Point mutations in a minibinder against PTS sugar transporter subunit IIA

The target was PTS sugar transporter subunit IIA from Lacticaseibacillus paracasei.

Target sequence: MVTMILISHGQMCEGLLDTLKMVGGDDFGIQTLPLLPGVTPENYRESLHQILLSVTKKDDEVLVLTDIAGGTPYQSALYLARDFKMKVIAGMNLPVVLTLALEQSCGASLSDLVKKAQNPETLGFKIETFETKRRDRHAKLSVNEN

Starting binder sequence: GKYTLKDVKDYYEFILSILESIYKRISEDAANLLMDRLFKQLKKKFPDVLSEEEFEKIYKELEDFVKELFKKR

In silico complex, binder last:
Amino acid sequence: MVTMILISHGQMCEGLLDTLKMVGGDDFGIQTLPLLPGVTPENYRESLHQILLSVTKKDDEVLVLTDIAGGTPYQSALYLARDFKMKVIAGMNLPVVLTLALEQSCGASLSDLVKKAQNPETLGFKIETFETKRRDRHAKLSVNEN
Amino acid sequence: GKYTLKDVKDYYEFILSILESIYKRISEDAANLLMDRLFKQLKKKFPDVLSEEEFEKIYKELEDFVKELFKKR
């Protein structure tokens, strides 16, 4: 099973998990580690290391998603990647996290999740044109009001 | 009861909206998982608004909705 961890400068990762619970119906076993003001890179990396030790068994795979490449969260994950079966994805957003969490829950492998993340459709951007079309909903609730 | 049938209906529409927004990016198995979990949230939040039979009917409608979404894909 792939374990997912969300990391970020500040509380972005905690906010993404909170939203994920609302729109995904579950926390998916996801752990978070925000980088808060005053935390040194060494202490951050050690905290991430402890999370990885606590959530993985020897052969478990890990997918770490982070806000941006190059910062302390990203660099800490890359440093630890040599000690874990892990991939690191930078540039997370809610559509990406939700998509990957759902596929992971359905048994997708780490390589499958990385391939899914590489598909531009996974980014989930939707841009409305000048004309907004009315939504056509074919299903409706059949339980009547009395 | 502090909730009404309207509250259930609003949440049902929310579930449809979420499924519709993501189905093209996920497998049908993942869509069914999402549907199941959101339904469980609906039932947990509004347990006294509907009967068990009515909740089962809603679940069946959501299953059919997912099937129809993936036919369009």

All structures and binding effects described here were computed, and none was measured.

(1) The first variant carried D29K in the binder's second helix, where D29 only grazed target C106. Predicted binding was essentially unchanged. The lysine lay against C106 and hydrogen-bonded to its backbone, and binder I26 gained a contact with target E103. A bond made by a long, flexible side chain at the rim of an interface may be worth little. The starting design remained the reference.

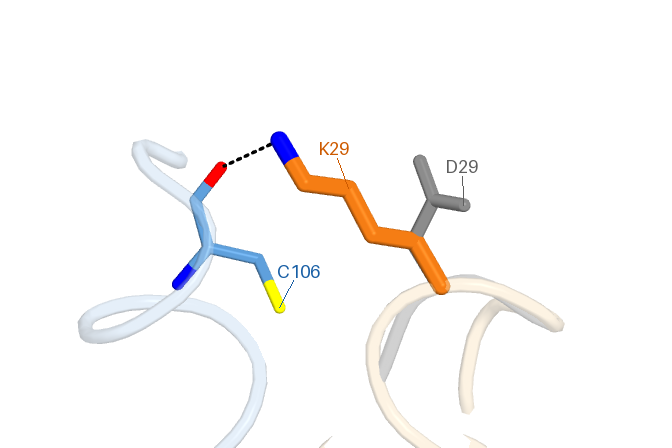
D29K beside target C106, with the old side chain in gray, the new one in orange and target residues in blue. In every panel, a dashed line is a polar contact in that particular model; the text follows the consensus of the predictions, so the two can differ.

(2) I22Q replaced a first-helix isoleucine that rested against target L98. The mutation was predicted to leave binding about the same and was not retained. Glutamine kept the L98 contact, presumably through the nonpolar part of its side chain, so this position did not appear to require a branched hydrophobic residue.

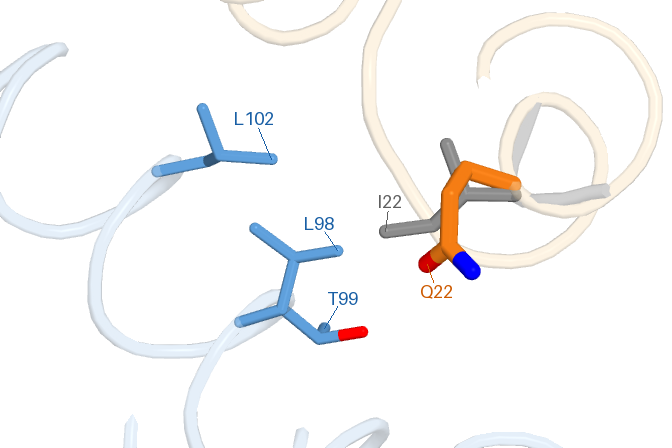
I22Q with target L98, T99 and L102.

(3) R37A removed a second-helix arginine that lay along the target loop at G25 and D26 and formed a salt bridge with D26. This variant was predicted to weaken binding and was discarded. Alanine still touched G25 but no longer reached D26. The likely cost was the loss of a polar interaction with the loop, which a methyl group could not replace.

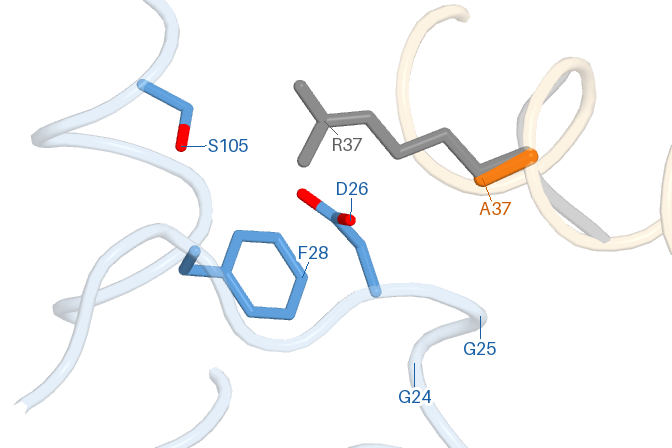
R37A with target G24, G25, D26, F28 and S105.

(4) E20D shortened an acidic side chain in the first helix that had only marginal contact with target R135. No appreciable change in binding was predicted, and the reference stood. Aspartate made no lasting contact. Binder L5, K9 and Y12 also lost contacts with E145 or L141 in the target's C-terminal tail, suggesting that these contributed little.

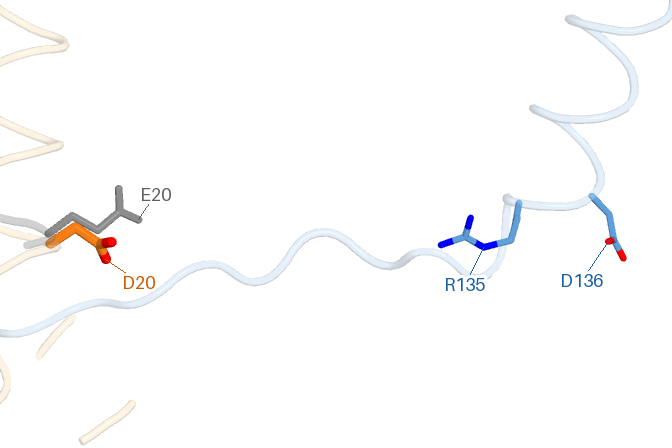
E20D near target R135 and D136.

(5) At the end of the first helix, R25S replaced an arginine that stretched across target E121, T122 and G124 and hydrogen-bonded through its backbone to target K116. The mutation was predicted to strengthen binding, and this variant became the reference. Serine kept the K116 bond and the E121 contact and added a hydrogen bond to target T99. A short hydroxyl side chain probably suited this spot because it could pair with the threonine while giving up little freedom of motion. The gain came despite further losses along the target's tail, including the salt bridge from binder E13 to R137.

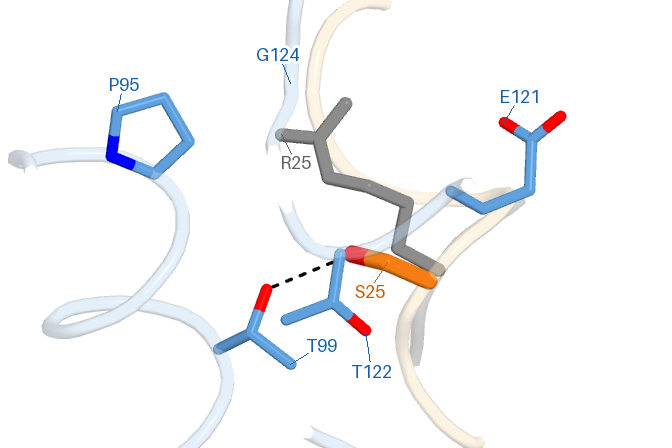
R25S with target P95, T99, E121, T122 and G124.

(6) E54Q neutralized a glutamate in the third helix that had leaned on target V143 in the starting design. The variant matched the reference in predicted binding and was not adopted. Glutamine had no persistent partner, while the salt bridge between binder E13 and target R137 reappeared. Again, changes in contacts with the tail seemed to matter little.

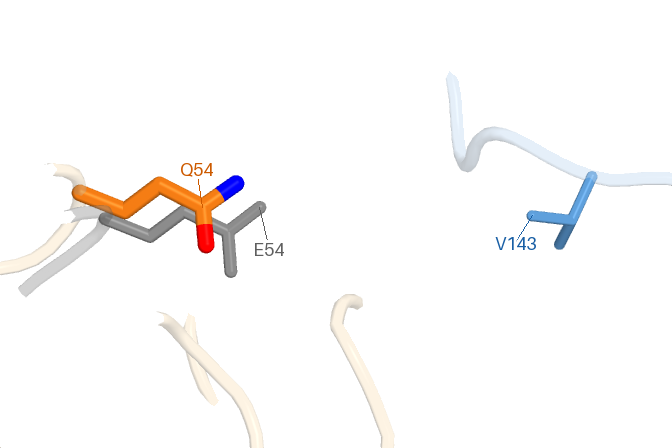
E54Q near target V143.

(7) A30S added a hydroxyl to a second-helix alanine seated against target L102. Binding was predicted to stay much as it was, and alanine was kept. Serine preserved that packing and hydrogen-bonded to both the L102 backbone and target E103. The site evidently had room for a hydroxyl, but the new bonds may only have repaid the cost of taking it out of water.

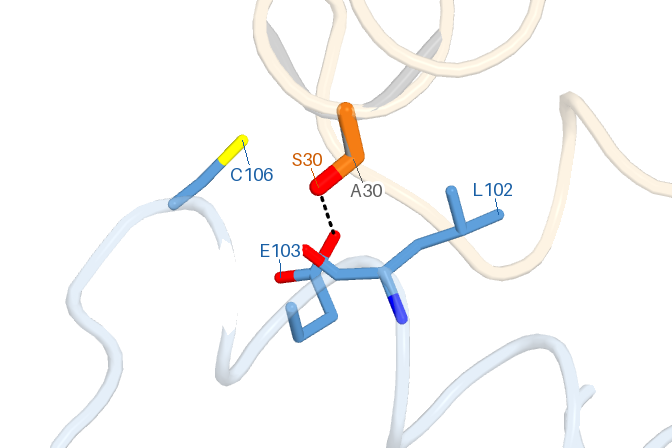
A30S with target L102, E103 and C106.

(8) E53K reversed the charge of a third-helix residue that had no stable contact with the target. The predicted effect on binding was negligible, so the reference did not change. Lysine likewise found no partner, consistent with a position outside the interface.

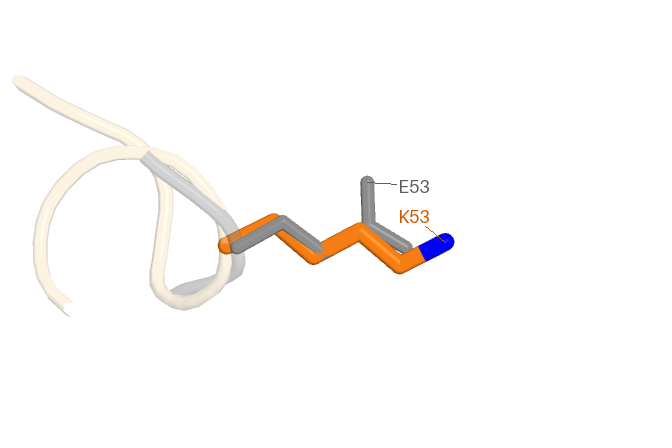
E53K, with no target residue close enough to be drawn.

(9) R37N replaced the arginine that ran along target G25 and D26 and paired with the charge of D26. This variant was predicted to strengthen binding and became the reference, now carrying R25S/R37N. Asparagine gave up the salt bridge but stayed against G25 and hydrogen-bonded to the backbone of target G24. Binder L33 also gained a contact with target L102. Taken with R37A, the result suggested that position 37 benefited from a polar link to this loop but did not need a charge. Glycines leave the backbone accessible, and a short amide may have engaged it more economically than a flexible arginine engaged D26.

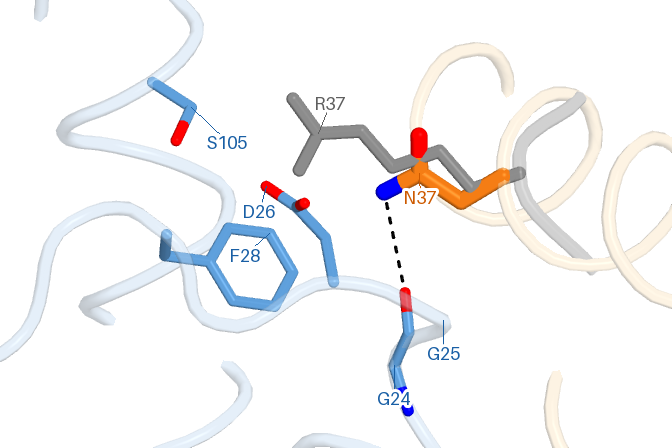
R37N with target G24, G25, D26, F28 and S105.

(10) K24P put proline near the end of the first helix, in place of a lysine that just brushed target E121. The variant was predicted to bind about as well as the reference and was set aside. Proline's contact with E121 was equally faint. Although proline often disrupts helices, it may have been tolerated because this one was about to end.

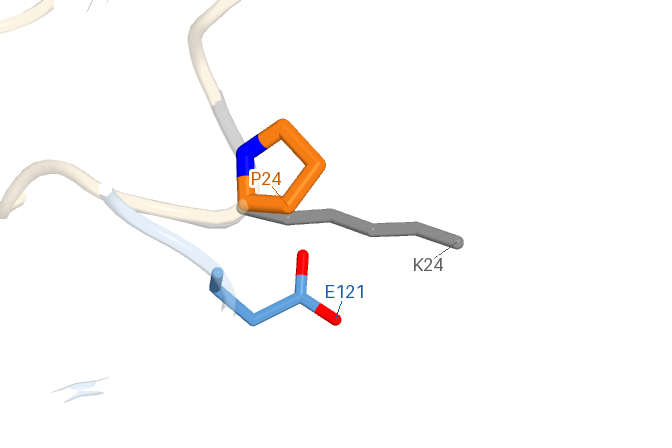
K24P near target E121, with the old binder superimposed on the new pose.

(11) K24R exchanged the same lysine, with its slight E121 contact, for another basic residue. Predicted binding held level, and lysine was retained. Arginine made fuller contact with target E121 but formed no salt bridge. The similar results for lysine, proline and arginine implied that this side chain contributed little.

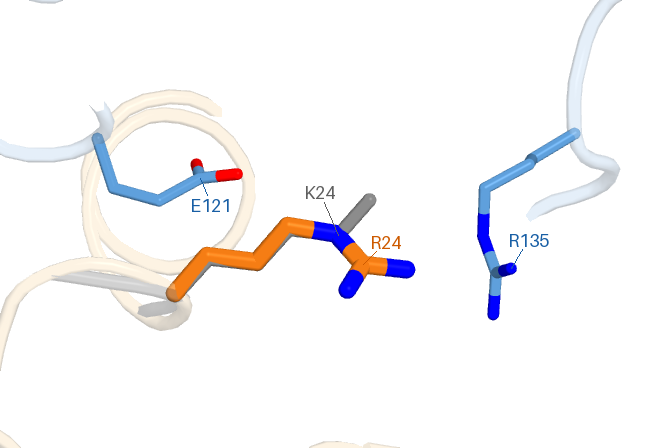
K24R with target E121 and R135, with the old binder superimposed on the new pose.

(12) I18V trimmed one carbon from a first-helix residue in contact with target V23. The mutation was predicted to be neutral for binding and was not carried forward. Valine still met V23, so either branched hydrophobic side chain appeared sufficient to cover it.

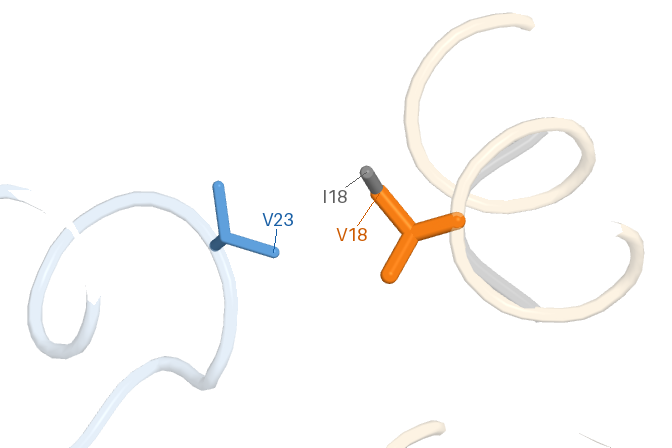
I18V beside target V23.

(13) A30Q introduced a longer polar side chain where the binder's alanine sat against target L102. It was predicted to weaken binding sharply and was rejected. Glutamine touched target L102, E103 and C106 and hydrogen-bonded to E103. However, binder S27 lost both its backbone and side-chain hydrogen bonds to E103, and binder L33 lost contact with C106. Since serine had been tolerated, size was a likelier cause than polarity: glutamine probably wedged into a close-fitting site and displaced its neighbors' interactions.

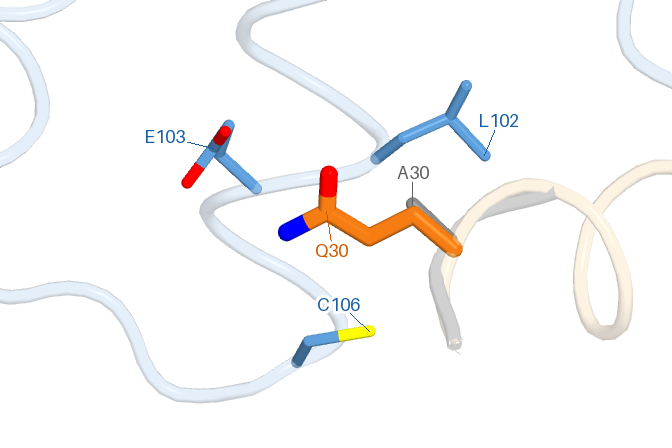
A30Q with target L102, E103 and C106, with the old binder superimposed on the new pose.

(14) D29P replaced the aspartate at the fringe of target C106, near the start of the binder's second helix. The computed effect on binding was close to nil, and the reference was kept. Proline, too, scarcely reached C106. The first turn of a helix generally accommodates proline, which may explain the tolerance.

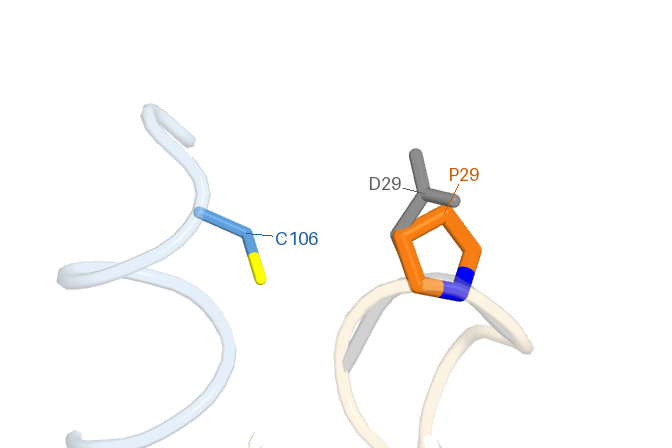
D29P near target C106.

(15) S25K placed a long basic side chain at the serine that hydrogen-bonded to target T99, bonded through its backbone to K116 and touched E121. This mutation was predicted to weaken binding, so serine stayed. Lysine kept the K116 and E121 interactions but lost the T99 bond and formed no salt bridge in exchange. Both arginine and lysine had thus fared worse than serine, supporting the inference that the short bond to T99 mattered more than a positive charge near E121.

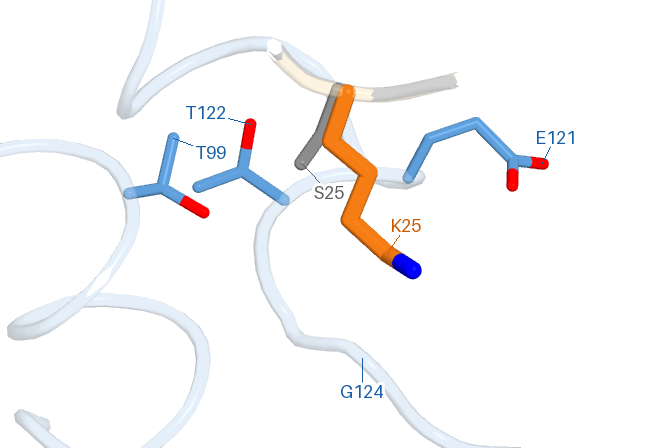
S25K with target T99, E121, T122 and G124, with the old binder superimposed on the new pose.

(16) Q41K altered a second-helix glutamine that, in the reference, hydrogen-bonded to the backbone of target G25. Little difference in binding was predicted, and the mutation was not kept. Lysine remained against G25 and bonded instead to the backbone of target K21, apparently trading one backbone hydrogen bond for another of similar value.

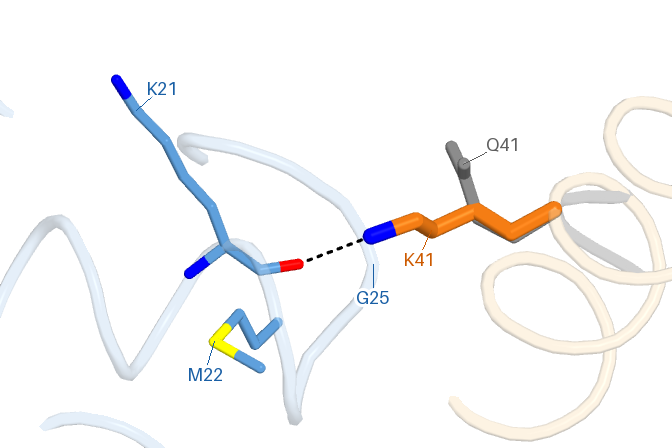
Q41K with target K21, M22 and G25.

The best design overall was R25S/R37N. It was predicted to bind far more strongly than the starting design, and its interface was modelled with confidence.

Final binder sequence: GKYTLKDVKDYYEFILSILESIYKSISEDAANLLMDNLFKQLKKKFPDVLSEEEFEKIYKELEDFVKELFKKR

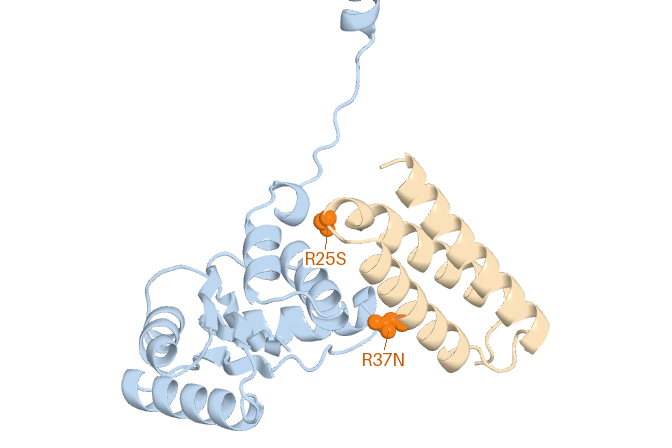
The final complex, with the target in pale blue, the binder in pale orange and the R25S/R37N side chains as orange spheres.

The predictions favored a compact, largely hydrophobic interface bordered by short polar side chains. Binder F14 and I18 covered target V23, I22 met L98, and I26, A30, L33 and L34 gathered around L102. Valine at 18 and glutamine at 22 were tolerated, whereas F14, I26, L33 and L34 were never varied. Among the polar positions, the models preferred serine at 25, bonded to target T99, and asparagine at 37, bonded to the backbone of target G24. Binder S27 held target E103, and either glutamine or lysine at 41 could reach the target backbone.

The predictions argued against long basic side chains at binder position 25, against alanine at 37 and, most strongly, against glutamine at 30, where a small residue such as alanine or serine fitted. The mutations tried at 20, 24, 29, 53 and 54 offered no predicted benefit, and contacts with the target's C-terminal tail were absent from the final interface. Extra hydrogen bonds did not reliably help; the predicted gains came where a short polar residue replaced an arginine and bonded directly to the adjacent target surface.